# Side-chain replacements in a minibinder against an Mrr domain protein

The target was a type IV restriction endonuclease Mrr domain-containing protein from Campylobacterales, possibly represented here by a single domain.

Target sequence: MKELTNYFMNKDIIFKQIDSITPKEIGSRKKIDIYHATSVKKEFYAIFIVDTKSRFLRKNADDLMILCETLSTHLDHNFKKKVLLISSPLCSKAKAYLKENKWSVYIDFM

Starting binder, 67 residues: NVNIIATRDPEEALATLRRIVRTDPGLSERDAIAALKHVLRLAPKKGNDAVIEAGVEVAEAWLDRQQ

Backbone model:
Amino acid sequence: MKELTNYFMNKDIIFKQIDSITPKEIGSRKKIDIYHATSVKKEFYAIFIVDTKSRFLRKNADDLMILCETLSTHLDHNFKKKVLLISSPLCSKAKAYLKENKWSVYIDFM
Amino acid sequence: NVNIIATRDPEEALATLRRIVRTDPGLSERDAIAALKHVLRLAPKKGNDAVIEAGVEVAEAWLDRQQ
Repeated sequence: MKELTNYFMNKDIIFKQIDSITPKEIGSRKKIDIYHATSVKKEFYAIFIVDTKSRFLRKNADDLMILCETLSTHLDHNFKKKVLLISSPLCSKAKAYLKENKWSVYIDFM
Repeated sequence: NVNIIATRDPEEALATLRRIVRTDPGLSERDAIAALKHVLRLAPKKGNDAVIEAGVEVAEAWLDRQQ
């Protein structure tokens, strides 16, 4: 958690609250770390951390966006900011697809 | 406009943040965030969660008033 908050602080994003939630708690079997946060500017952040051996493809991006909507429904609010932190091999088309859908994708967290 | 970068004391940095949000009519959002960031970077070295909470609280309240 401390590493995650420091990472965002270096981007001038400061959280007043950040919590983890397991995929199982929202009905997912995906191997993904999920965090949700509120910045000092009162913006809701959904943060997903992916560190698997498998290449992250367009289908994985579709699944991620569905998971984010499931998280939004579970928490009963929308997310202003949606972030993927990924060290898995990342397909360039999958990255472009997420960016087109207003996701921030970073490869330097891990 | 704000000269807080020299301090290495988290309580002093917090006191500076409190002063500028109260007294500086020209304070920008960018400068307020930079001041809070400075407090947060110093606080772990002192292990002082109270300073962290106070800094966030002060900055958030100021940001709310700007709307």

The site on the target comprised a helical stretch (K2, T5, N6, M9 and N10), loop residues (D12, I14, F15, V40 and K41) and two strand lysines (K16 and K42). The binder faced it with helices 2 and 3. All structures and outcomes below were computed predictions, and none was tested experimentally. Each step applied one or two replacements to the running best, initially the starting binder, and was judged against it.

## Step 1: E53T

Engineered into the starting binder, E53T was predicted to preserve binding. Neither glutamate nor threonine at this helix 3 position made lasting contact with the target, which probably explained why losing the charge mattered little. The replacement was not kept.

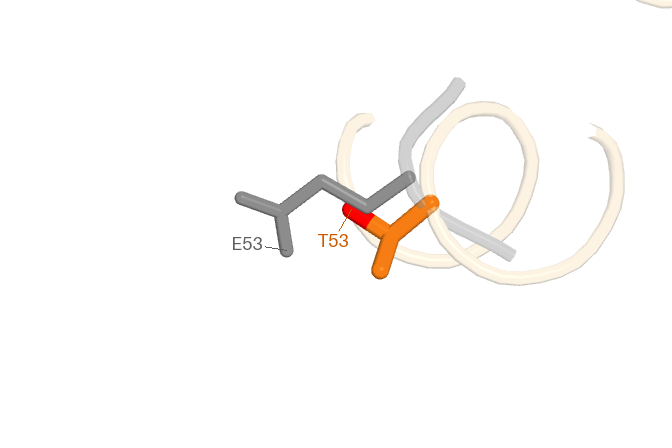
E53T, with the old side chain in gray and the new one in orange; target residues, blue in the close-ups, were too distant to be drawn here. Each close-up shows one of several predicted models, with close polar atoms joined by dashes; the text counts only contacts that most of the models share.

## Step 2: L36F

For L36F, the prediction was reduced binding. L36 on helix 2 had rested against target I14 and V40, whereas the phenylalanine variant could not be placed reliably on the target. The larger, flat ring may have fitted poorly among the binder side chains then surrounding it. L36 stayed.

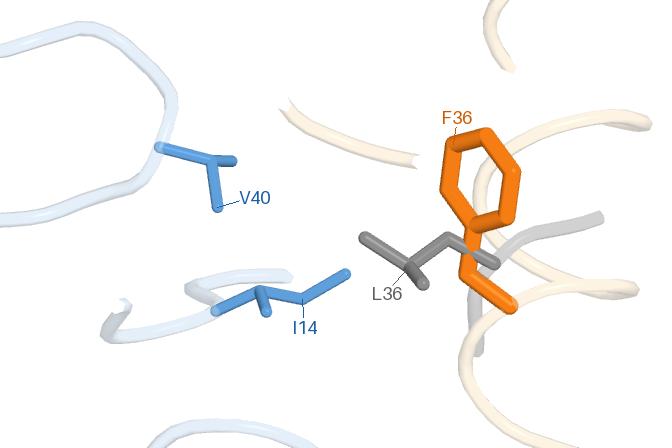
L36F with target I14 and V40.

## Step 3: P44M

According to the prediction, P44M made the binder far better at holding the target. P44 on helix 2 had made no consistent contact, while methionine lay against target K2. Its long, flexible side chain plausibly suited the hydrocarbon stem of the lysine. Removing proline, which cannot donate a backbone hydrogen bond, may also have steadied the helix. This variant became the running best.

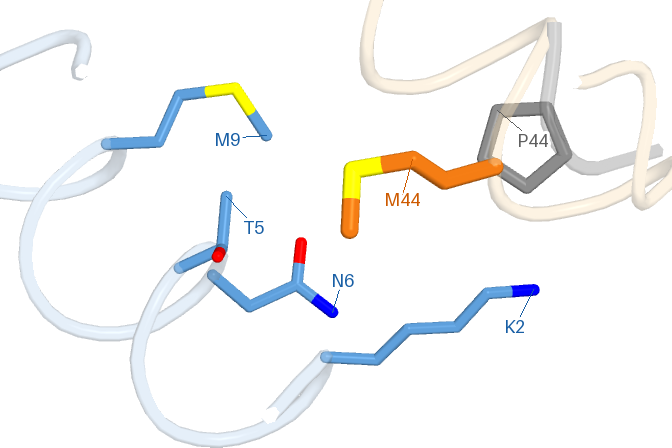
P44M with target K2, T5, N6 and M9.

## Step 4: K37E

With K37E in place, the binder was predicted to fall far short of the running best. K37 on helix 2 had touched target M9 and formed a salt bridge with target D12. Glutamate left no dependable model of the complex, probably because it turned an attraction into repulsion between two acids. K37 was retained.

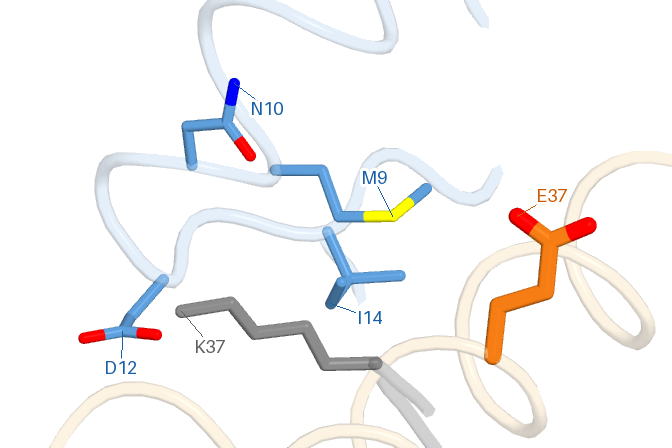
K37E with target M9, N10, D12 and I14.

## Step 5: E60K

Given E60K, the binder was expected to bind far worse. E60 on helix 3 had lain alongside target K16 and paired with its charge. With lysine, the binder's placement became uncertain. A positive side chain was presumably unwelcome beside this lysine-bearing strand, and the replacement was dropped.

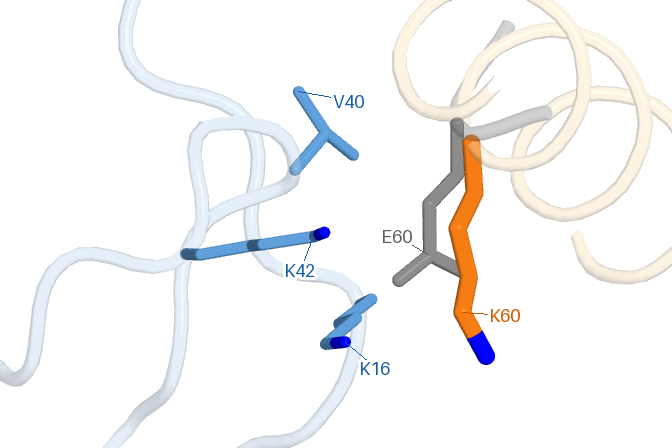
E60K with target K16, V40 and K42.

## Step 6: R41Q

R41Q left predicted affinity diminished versus the running best. R41 on helix 2 had formed a hydrogen bond with target N10, whereas glutamine only grazed target M9 and N10. Glutamine can also form hydrogen bonds, but it was probably too short to maintain this one. R41 remained.

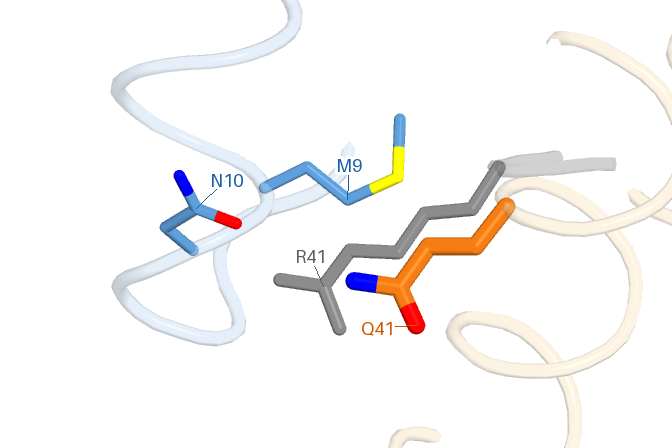
R41Q with target M9 and N10.

## Step 7: E29R and D64E

Introduced together, E29R and D64E greatly loosened predicted binding. E29 on helix 2 had formed a salt bridge with target K41, and D64 on helix 3 another with target K42. The variant had no trustworthy bound arrangement. Reversing a charge beside a lysine seemed a likelier cause than lengthening an acid, but neither replacement was tested alone. Both were discarded.

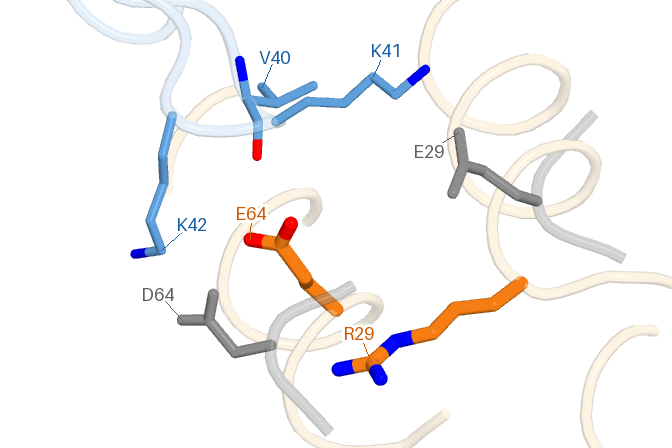
E29R and D64E, laid onto the earlier design's pose, with target V40, K41 and K42.

## Step 8: E60Q

The predicted call for E60Q was reduced binding. Glutamine still leaned on target K16, but a hydrogen bond took the place of the salt bridge. Because glutamine and glutamate are nearly the same size, the result suggested that the charge itself contributed in this design. E60 was kept.

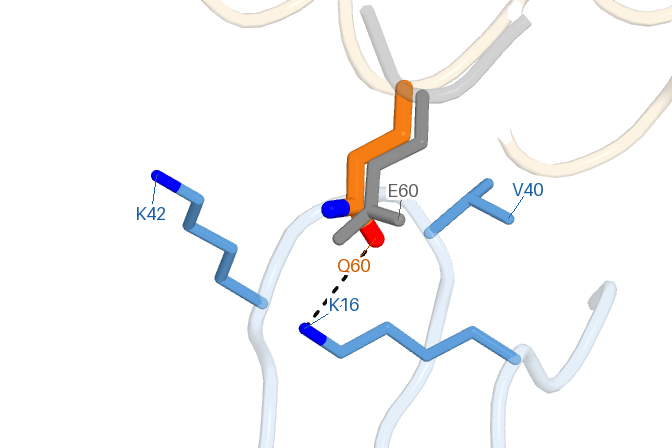
E60Q with target K16, V40 and K42.

## Step 9: E60L

In the prediction, E60L made the binder far worse at holding the target. Leucine could offer target K16 neither a salt bridge nor a hydrogen bond, and no convincing complex emerged. In this background, the order of glutamate, glutamine and leucine was consistent with a progressive loss of polar attraction. The running best was unchanged.

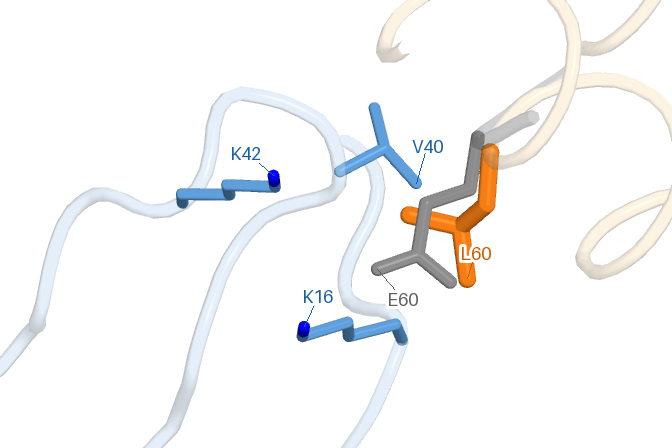
E60L with target K16, V40 and K42.

## Step 10: M44L

With M44L in place, the modelled binder underperformed the running best. Methionine had reached target K2, while leucine settled against target M9 instead. Nonpolar character alone therefore seemed insufficient, and the longer, unbranched methionine may have fitted the target helix better. M44 stayed.

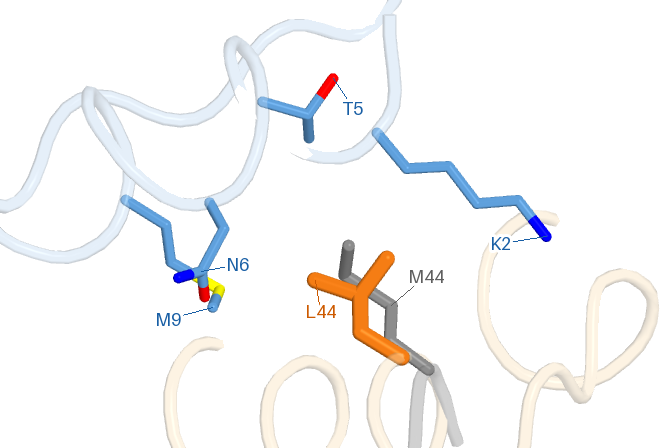
M44L with target K2, T5, N6 and M9.

## Step 11: L40F and D64N

Given L40F and D64N, the binder was expected to bind less well. On helix 2, F40 contacted target M9 and I14, as leucine had. On helix 3, N64 exchanged the salt bridge to target K42 for a hydrogen bond. The lost charge, the added bulk or both could have been responsible, and neither replacement was carried forward.

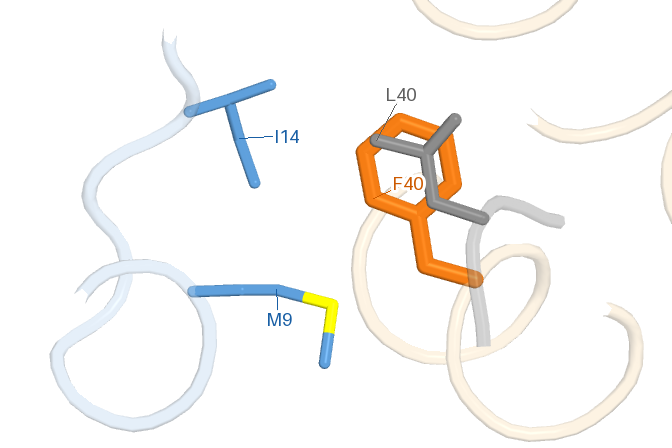
L40F with target M9 and I14.

## Step 12: R41Q and M44L

For R41Q combined with M44L, computed affinity fell below that of the running best. Q41 lost the hydrogen bond to target N10 and merely brushed that residue and M9, while L44 met target M9 in place of K2. These shifts repeated those of the single replacements, and the pair was set aside.

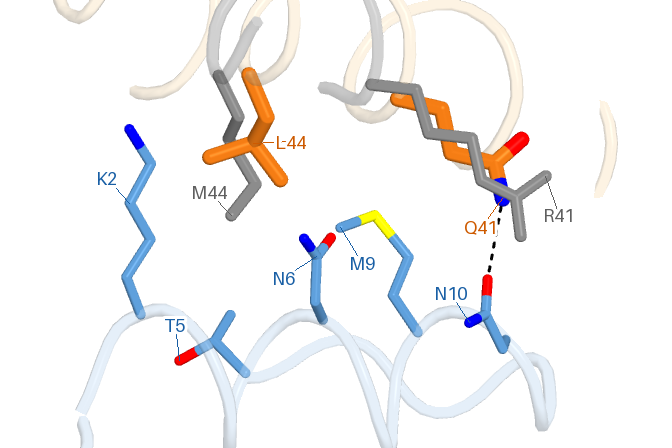
R41Q and M44L with target K2, T5, N6, M9 and N10.

## Step 13: I33M and L63Y

Built into the running best, I33M and L63Y were predicted to tighten binding greatly. On helix 2, I33 had only skimmed target D12, I14 and V40, whereas methionine packed against D12 and I14. On helix 3, Y63 kept the leucine's contact with target V40 and extended to target K41. Binder A59 also came to rest on target V40.

A flexible methionine and a broad aromatic ring plausibly covered the target loops more fully, although their contributions could not be separated. This variant became the running best.

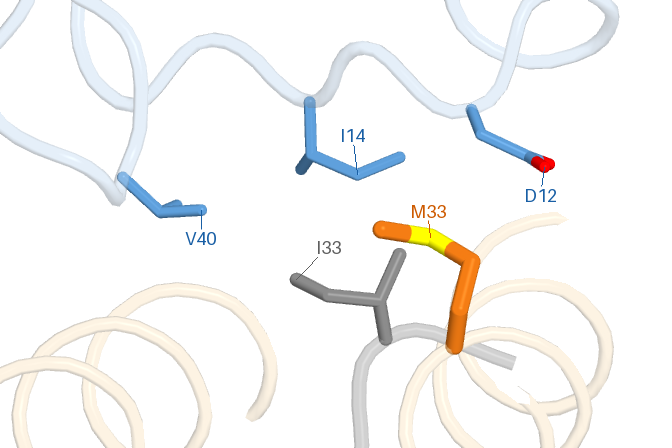
I33M with target D12, I14 and V40.

## Step 14: V56I

For V56I, the prediction was essentially unchanged binding. Valine and isoleucine at this helix 3 position both sat against target K16, so the extra carbon apparently found nothing useful to cover. V56 was retained.

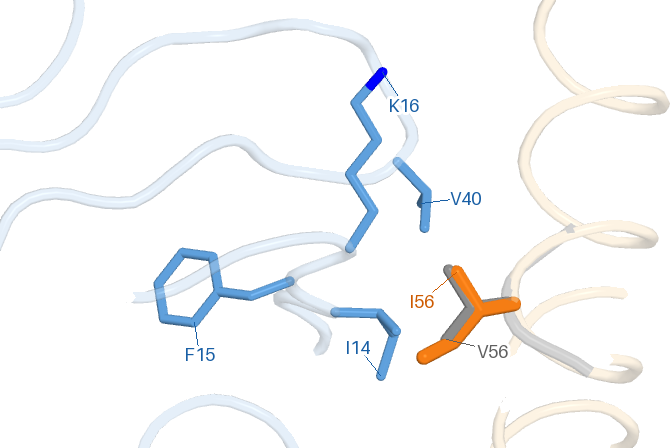
V56I with target I14, F15, K16 and V40.

## Step 15: E60L

According to the prediction, E60L now made the binder about as good at holding the target as the running best. E60 had contacted target K16 and K42, with a salt bridge to K16. Leucine lost the bridge but touched both lysines and target V40.

The same replacement had been very costly in step 9. The interface containing M33 and Y63 may have been secure enough for nonpolar contact to substitute for the charge pair. With no gain, E60 stayed.

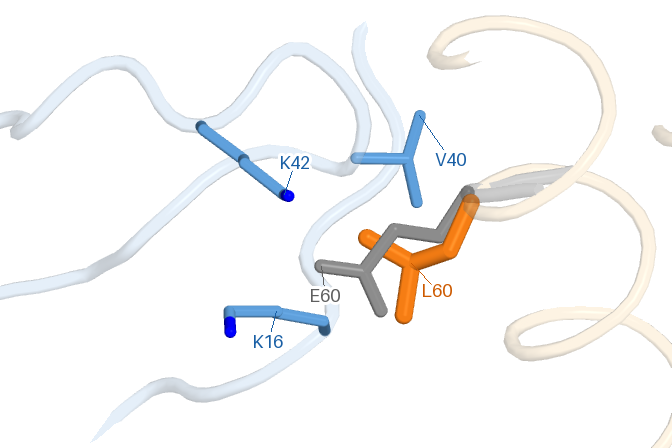
E60L with target K16, V40 and K42.

## Step 16: L36F

With L36F in place, the binder was predicted to outperform the running best. Both leucine and phenylalanine rested on target I14. Elsewhere, binder M44 regained contact with target K2, and binder E60 shifted its packing from target K42 to V40.

The contacts did not clearly explain the reversal from step 2. The intervening replacements at positions 33, 44 and 63 may have seated the binder so that the ring could cover more of target I14. L36F was carried forward.

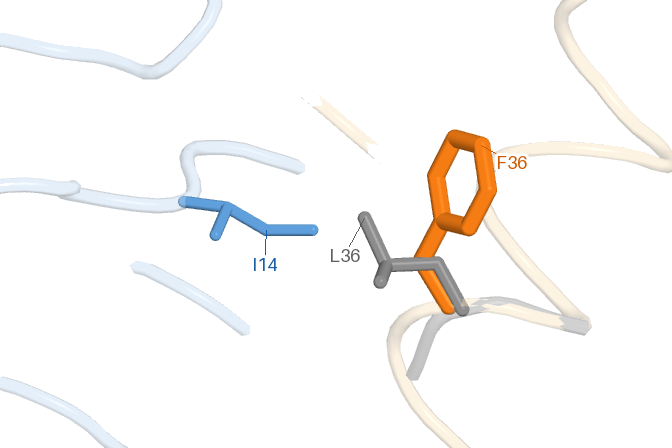
L36F with target I14.

## Step 17: A59I

Given A59I, the binder was expected to bind worse. A59 on helix 3 had sat against target V40, and isoleucine reached target I14 as well. The added contact did not help, perhaps because the bulky, branched side chain crowded an already filled space. A59 was kept.

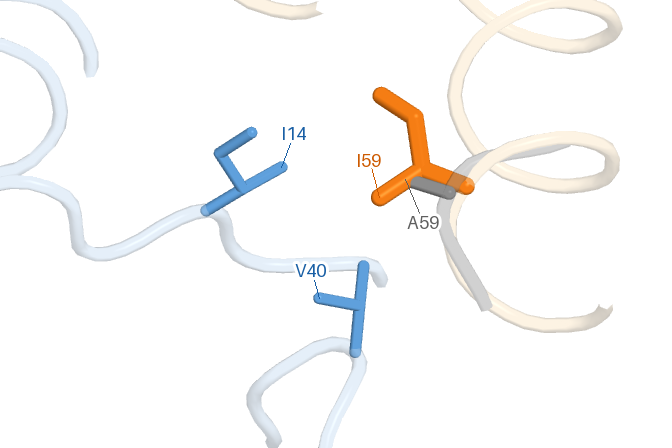
A59I with target I14 and V40.

## The design with I33M, L36F, P44M and L63Y

The best design overall came from step 16 and was predicted to bind far better than the starting binder.

Final sequence: NVNIIATRDPEEALATLRRIVRTDPGLSERDAMAAFKHVLRLAMKKGNDAVIEAGVEVAEAWYDRQQ

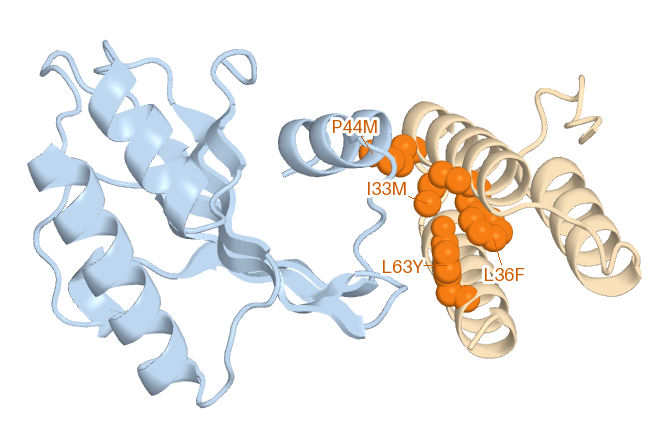
The whole final complex, with the target in pale blue, the binder in pale orange and the side chains that differ from the start as orange spheres.

## What the predictions favored

The predictions favored a largely nonpolar center over target M9, I14 and V40. Binder M33, F36 and L40 covered I14, with L40 also reaching M9, while a small A59 and an aromatic Y63 covered V40. M33 and Y63 were supported only as a pair. At binder position 44, a long, flexible methionine was preferred to proline or leucine, and it finally lay across target K2, T5 and M9.

Around this center, the favored side chains complemented the target's charged and polar groups. Acidic binder residues E29, E60 and D64 paired with target K41, K16 and K42, respectively, and E60 also bridged to K42. Binder K37 paired with target D12, and the long R41 hydrogen-bonded to target N10.

The predictions argued against placing like charges opposite each other, shortening binder residues 41 or 44, and adding bulk at 59. Other choices depended on context: phenylalanine at 36 helped, and leucine at 60 was tolerated, only after the surrounding interface had changed.